The target is a HAD family hydrolase from Gammaproteobacteria.

Target sequence: MVLTQTYSTTAYKLVIFDFDGTLADSFPFFVSTINHLADMHSFKKIYLDEVESFREISSREIMKNLGIPVWKLPAITQSFIKLMKVNSSKIPLFDHTDEMLAHLNEHGITVGLVSSNGYENVTSVLGSSCRYFSYFECGASFFGKASRLKQL

Starting binder: MEKEVTLEIDGKEYPVRASRVSDSAKDFFDERLVDKEKVGDNVYLYFFRYNGNEFKAIVVEEEEE

Co-folded model of the target and the binder:
Amino acid sequence: MVLTQTYSTTAYKLVIFDFDGTLADSFPFFVSTINHLADMHSFKKIYLDEVESFREISSREIMKNLGIPVWKLPAITQSFIKLMKVNSSKIPLFDHTDEMLAHLNEHGITVGLVSSNGYENVTSVLGSSCRYFSYFECGASFFGKASRLKQL
Amino acid sequence: MEKEVTLEIDGKEYPVRASRVSDSAKDFFDERLVDKEKVGDNVYLYFFRYNGNEFKAIVVEEEEE
């Protein structure tokens, strides 16, 4: 019997990145923006010495600590998205992000992006680095949140 | 030879052109991988370093037999 050799031993590599805190150094913008939003929407500010503890707790716990009722979230989120759109030039990519993505592309690796952020913000901050991505899925995430990862 | 493969994540399909991936794709991660965690069938969360910076990514691996 003659078997046609296939690429079954070849690993198909699909690499999917998150945006905020992975490719984009957006946490300083988040901190500076969340306190501005606190003034606009009347909730508790985050001070610099509290900031690192907020990296370690869930989004639900952050919202409780800031006193943000669920019914206010759409308006606060829209304000945040608008502030990021206006300030996207102030959000850098982490050092070597473009070089890393280029290197993956040179190895023939398909690269995608999944983010809870908006498509317009993501592409504006990435700039020319968008060229390394085969697809974008915005408004969704399976990074860093157990409930979304368990659904895979 | 290239093949079109459909990847399904969270009920959404992604048509991906899968080609014969060279040993260099494995070499990229073998040199740089810090840790990986299984998060689904053939789906892993990779932590790797590139020029001193740590990155994380979801990586879909083909199951080998």
């Amino acid at each position: 019997m003659v078997l046609t050799q296939t690429y079954s031993t070849t690993a198909y590599k699909l690499v999917i990145f998150d945006f905020d805190g992975t490719l984009a150094d957006s946490f300083p913008f988040f901190v500076s923006t969340i306190n501005h939003l606190a003034d606009m929407h009347s909730f508790k500010k985050i001070y610099l010495d509290e900031v690192e503890s907020f990296r370690e707790i869930s989004s639900r716990e952050i919202m409780k600590n800031l006193g943000i009722p669920v019914w206010k979230l759409p308006a606060i989120t829209q304000s945040f998205i608008k502030l990021m759109k206006v300030n996207s030039s102030k959000i850098p990519l982490f050092d070597h992000t473009d070089e890393m993505l280029a290197h993956l592309n040179e190895h023939g690796i398909t690269v995608g992006l999944v983010s809870s952020n908006g498509y317009e913000n993501v592409t504006s901050v990435l700039g020319s680095s968008c060229r390394y991505f085969s697809y974008f899925e915005c408004g969704a995430s399976f990074f860093g949140k157990a409930s979304r990862l368990k659904q895979l | 030879m290239e093949k079109e493969v459909t990847l399904e994540i969270d009920g959404k399909e992604y048509p991906v052109r899968a080609s014969r991936v060279s040993d260099s794709a494995k070499d990229f991660f073998d040199e740089r991988l810090v840790d990986k965690e299984k998060v689904g069938d053939n789906v892993y969360l990779y932590f790797f370093r590139y020029n001193g910076n740590e990155f994380k990514a979801i990586v879909v691996e083909e199951e080998e037999e």

All structures and binding effects described here are predicted by computation rather than measured in a laboratory.

What happens when the binder receives K12E/Y50S? Its K12 has no steady partner, while its Y50, on strand 4, lies against target E99, M100 and H103 and hydrogen-bonds to H103. The modelled interface deteriorates sharply, and the candidate cannot be placed reliably. Serine is probably too small to cover this target helix, though K12E may contribute.

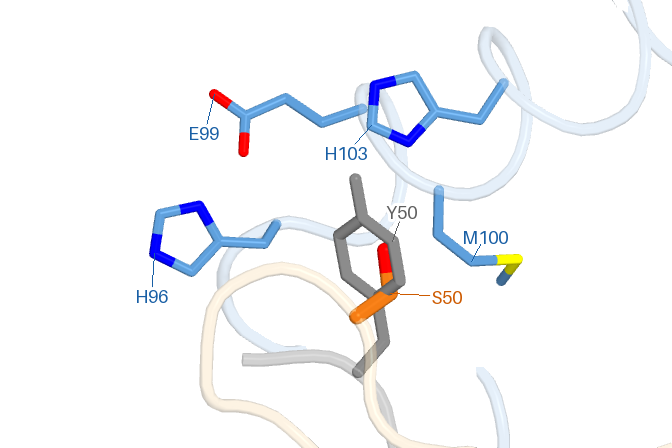
Y50S beside target E99, M100 and H103, with the old side chain gray, the new one orange and the target's residues blue. In every panel, a dashed line is a polar contact in that particular model; the text counts only contacts that most of the models share.

How does P15N/K26R/N51K compare with the start? Binder P15 and K26 make no lasting contact, and loop residue N51 touches target H96 and hydrogen-bonds to E99. The candidate is expected to enhance affinity and becomes the best design so far. R26 reaches the backbone of target S8, K51 forms a salt bridge with E99, and N15 stays free. Either new polar interaction could explain the gain.

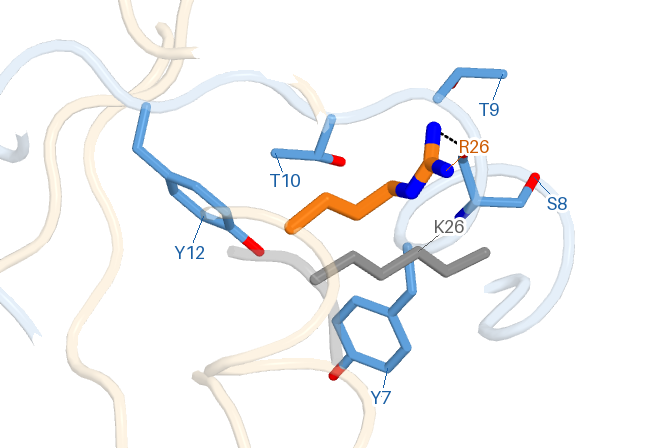
K26R near target S8, T9 and T10.

What about adding K12R/F28N/N42D? On the binder's helix, F28 rests against target H103, L104 and H107; binder N42 only grazes the target, and K12 has no partner. A far weaker binder is expected, with no dependable placement. Trading a broad hydrophobic ring for a small polar amide is the likeliest cause.

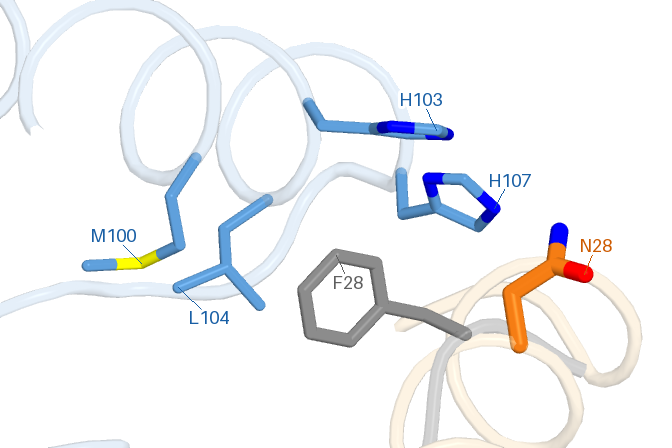
F28N, overlaid on the earlier design's pose, with target H103, L104 and H107.

Where does S19Q/R32H/N53L lead? Binder S19 has a backbone hydrogen bond to target T110, R32 brushes H103, and N53 bonds to the backbone of D95. These substitutions are predicted to destabilize the complex greatly. Q19 pairs its backbone with target K13, H32 makes no steady contact, and L53 lies against D95 and H96. Leucine cannot keep asparagine's hydrogen bond, but the contacts hardly explain so large a decline.

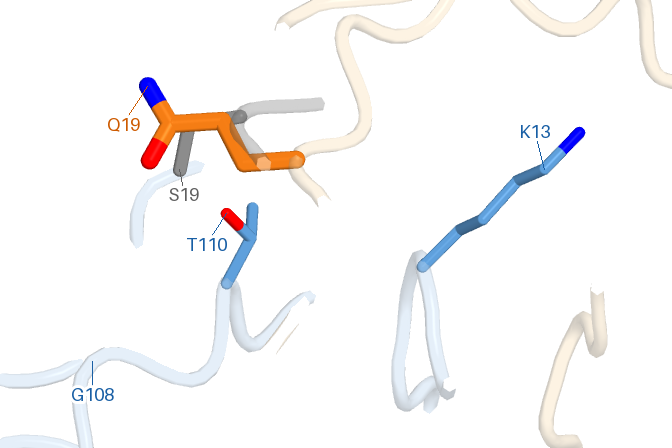
S19Q with target K13, G108 and T110.

What follows from I9V/Y46R? On strand 1, binder I9 touches target F142, and on strand 4, Y46 contacts and hydrogen-bonds to target Y12. The pair is computed to be unfavorable. V9 still reaches F142, but R46 gives up Y12 and sits close to target K13, so a lost aromatic contact and repulsion between positive charges may both count.

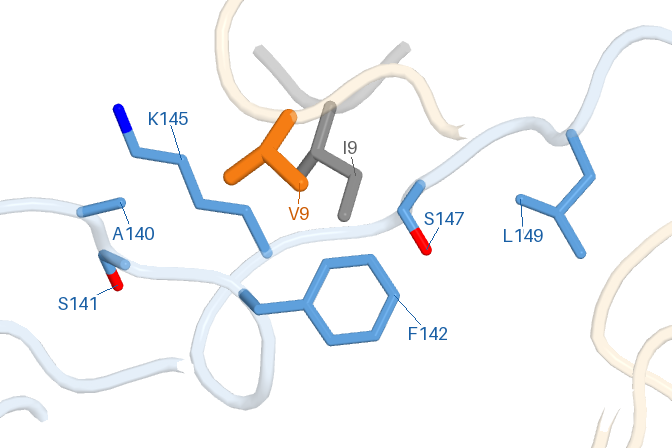
I9V near target F142, K145 and L149.

How does the binder respond to Y14F/V16I on strand 2? Its Y14 meets target E137, and its V16 meets target L14 and Y135. The modelled interface improves, and both substitutions are carried forward. F14 adds target A140, while the binder's I16 extends to the target's I16. Removing a hydroxyl and adding a little bulk probably suits this largely hydrophobic surface.

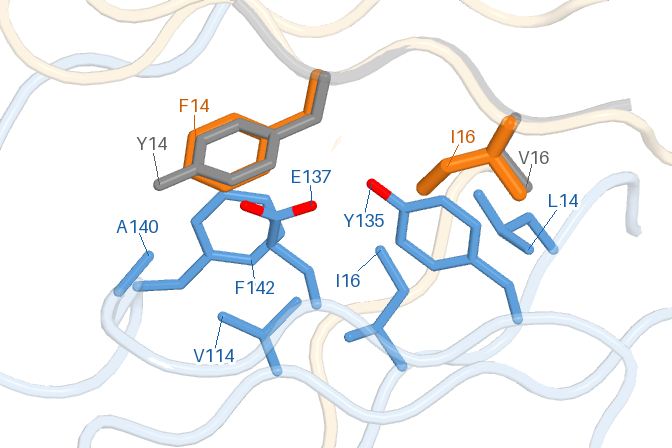
V16I and Y14F with target L14, I16, Y135, E137 and A140.

What is the effect of D10E/F55L/E61D? Binder D10 skims target R148; on strand 5, F55 nestles among target L23, T97 and M100, and E61 lies against T10 and Y12. The candidate is expected to reduce affinity. E10 hydrogen-bonds to target S147 and D61 forms a salt bridge with K13, but L55 retains only M100. The new polar contacts may not repay the poorer filling of that hollow.

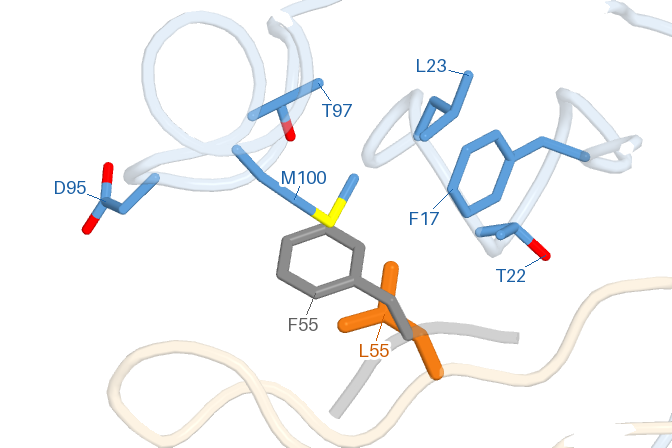
F55L with target L23, T97 and M100.

And I16V/G40P/F55Y? The binder's I16 touches target L14, I16 and Y135, G40 is just within reach of L149, and F55 occupies the same hollow. This set is computed to be strongly unfavorable, and the binder adopts a different pose. Y55 hydrogen-bonds to target T97, while V16 and P40 have no steady partners. Earlier designs tolerated valine at 16, so proline distorting strand 3, or the added hydroxyl at 55, may matter more.

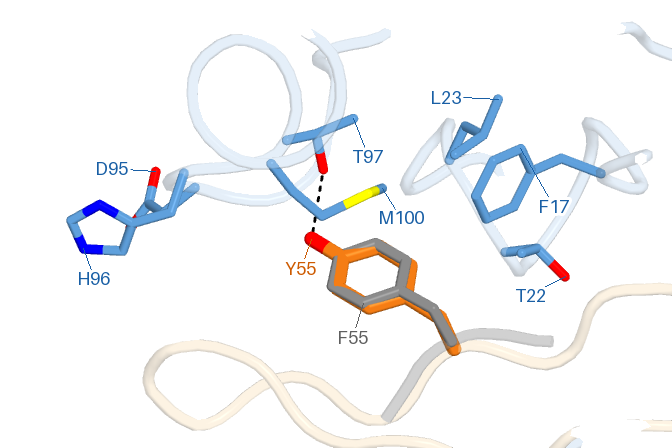
F55Y among target F17, L23, T97 and M100.

What comes of L7V/E64L? Binder L7, on strand 1, touches target Q151, and E64, in the tail, hydrogen-bonds to T9. A weaker binder is expected. L64 leans on target T10, V7 scarcely reaches target I16, and strand 1 loses backbone bonds to K150 and L152. A loosened strand or the tail's lost hydrogen bond could be responsible.

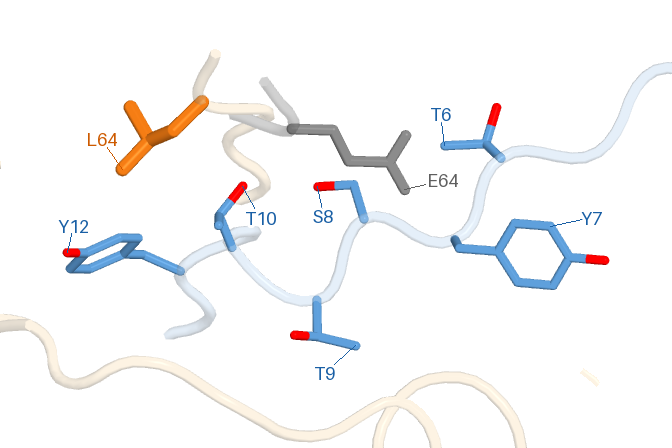
E64L near target T9 and T10.

How does V21A/N53R fare? Loop residue V21 of the binder touches target I109 and pairs its backbone with Y12, while N53 bonds to the backbone of D95. The pair is predicted to stabilize the complex, giving a new best design so far. A21 keeps valine's contacts and settles against target Y12, R53 lies on F94, and binder S22 gains a backbone bond with H107. The smaller side chain may let the loop sit closer, though arginine could equally supply the benefit.

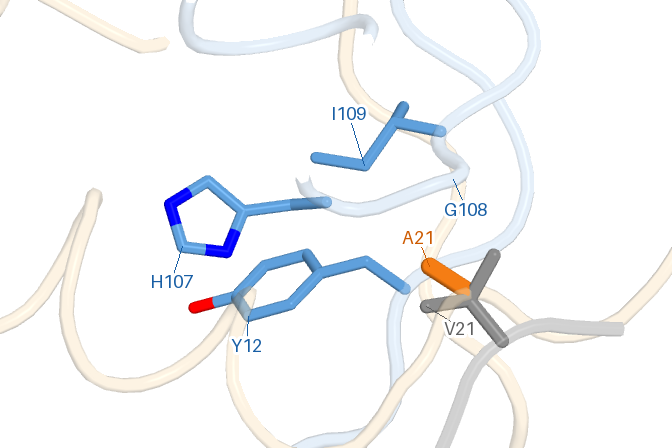
V21A with target Y12, H107 and I109.

What does S24A/E64L do? Binder S24, on the helix, hydrogen-bonds to target H107 through both backbone and side chain, while E64 now only brushes T9. The modelled interface deteriorates. A24 touches H107 without those bonds, binder S22 loses its bond there too, and L64 meets target T9 and A11. The missing hydroxyl is a plausible cause, although E64L has appeared in a declining candidate before.

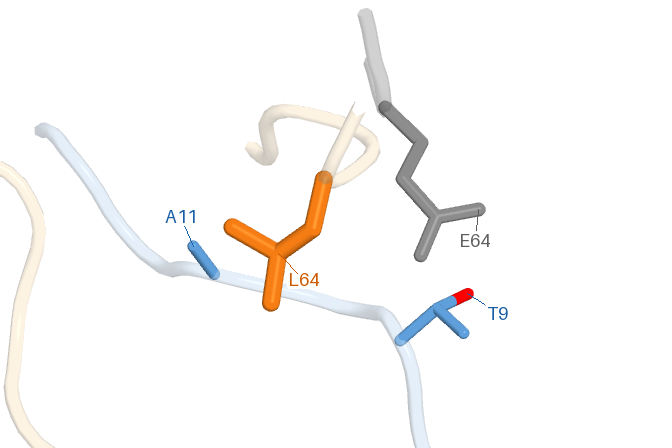
E64L beside target T9 and A11.

How do Y50K/F55Y/E61Y change things? Binder Y50 spans target H96, E99, M100 and H103, F55 sits among L23, T97 and M100, and E61 contacts T10 and Y12. Affinity is expected to fall steeply, and no reliable arrangement emerges. Lysine might seem suited to nearby E99, but it probably cannot replace the ring's broad contact, and the other substitutions may compound the loss.

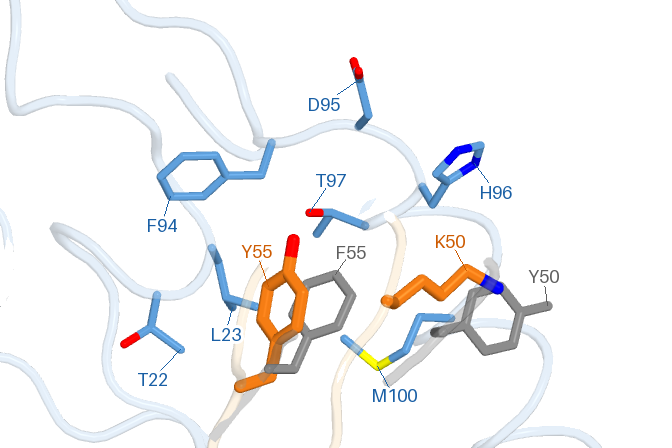
Y50K and F55Y, overlaid on the earlier design's pose, near target L23, H96, T97 and M100.

What results from K3E/S19K/A25S? Binder K3 and S19 both skim target K13, and A25, on the helix, rests against Y12 and I109. The candidate is expected to be a stronger binder, and all three substitutions are kept. E3 forms a salt bridge with target K13, while K19 remains marginal. S25 preserves alanine's contacts and adds hydrogen bonds to the backbones of target Y12 and H107. Complementary charge and a small, well-placed hydroxyl probably both help.

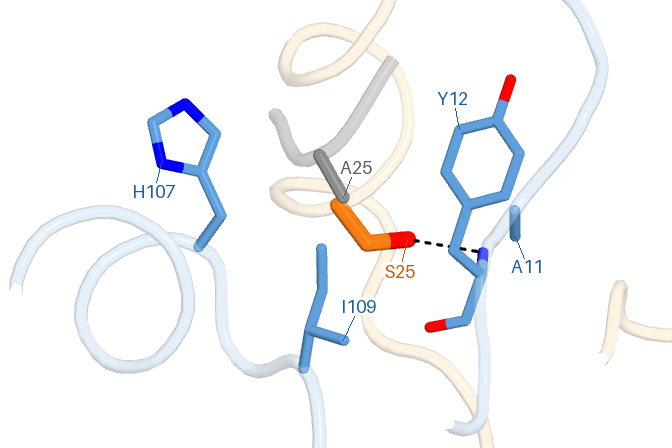
A25S with target Y12, H107 and I109.

What happens with S24D/V60I? Binder S24 hydrogen-bonds to the backbone of target H107, and V60 pairs its backbone with K13 and L14 while touching the L14 side chain. The change is computed to be unfavorable. D24 bonds to H107 through its own backbone instead, and I60 adds contact with K13, but binder V5 and A18 both lose target L14. The extra bulk may crowd these neighbors, or aspartate may be a poor stand-in for serine.

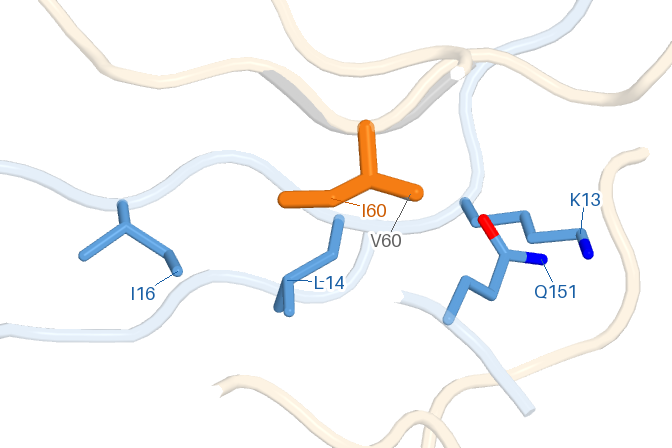
V60I with target K13, L14 and I16.

Where does F48S/K51R leave the interface? Binder F48, on strand 4, covers target F17 and M100, and K51 touches H96 and forms a salt bridge with E99. The pair is predicted to destabilize the complex severely, leaving the binder's position uncertain. Arginine preserves the charge, so removing the ring from a hydrophobic patch is the likelier cause.

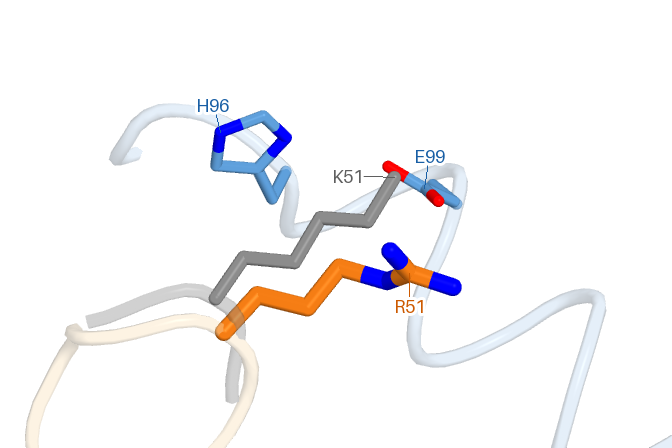
K51R beside target H96 and E99.

What about A18L/R26F? On strand 2, binder A18 fits against target K13, L14 and T110, while R26 hydrogen-bonds with S8 and T9 and touches T10 and A11. A much weaker binder is expected. L18 keeps only K13, and F26 finds no steady partner. Leucine may be too large for its site, and phenylalanine's ring cannot reproduce arginine's hydrogen bonding.

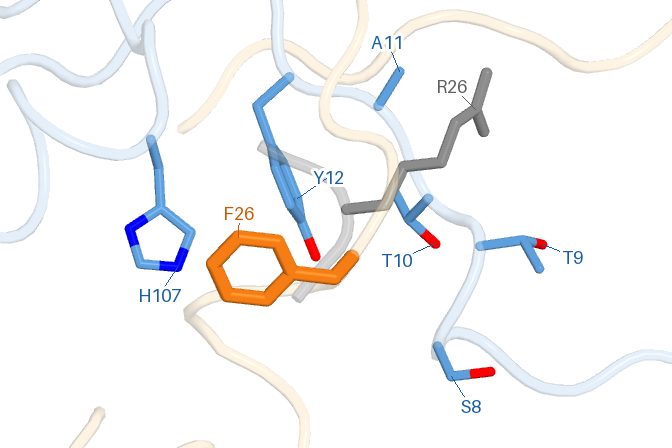
R26F near target S8, T9, T10 and A11.

The best design overall combines P15N/K26R/N51K, Y14F/V16I, V21A/N53R and K3E/S19K/A25S. It is expected to be a far stronger binder than the start, and its interface is modelled with confidence.

Final binder: MEEEVTLEIDGKEFNIRAKRASDSSRDFFDERLVDKEKVGDNVYLYFFRYKGREFKAIVVEEEEE

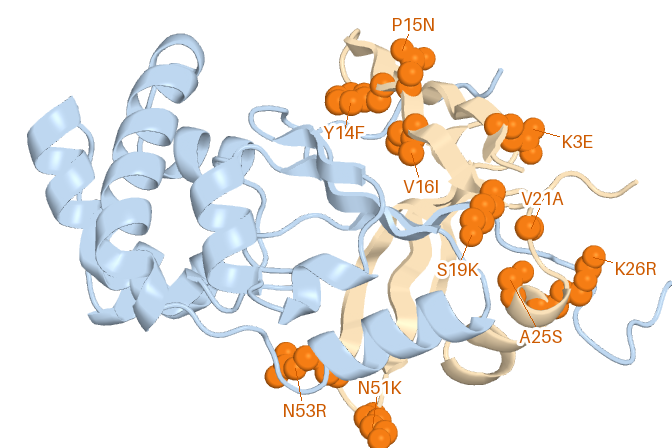
The whole final complex, with the target pale blue, the binder pale orange and the side chains that differ from the start as orange spheres.

What, then, does this target want? Because the substitutions come in groups, each positional preference is an inference. The predictions favor an aromatic core of binder F28, F48, Y50 and F55, covering the target helix from T97 to H107 and nearby F17 and L23. Beside it, binder strand 5 pairs its backbone with target K13, L14 and I16, while binder F14, I16 and V60 supply hydrophobic contact with the target's strands.

Close-fitting sites appear to need small side chains: alanine at binder positions 18 and 21, and serine at 24 and 25 to hydrogen-bond with the backbones of target H107 and Y12. Around the rim, the predictions favor binder E3 opposite target K13, K51 opposite E99, R26 along the S8 to A11 loop, and R53 against F94. They argue against replacing the core rings with smaller or more polar residues, enlarging binder positions 18 or 60, and putting a positive charge at binder position 46, next to target K13.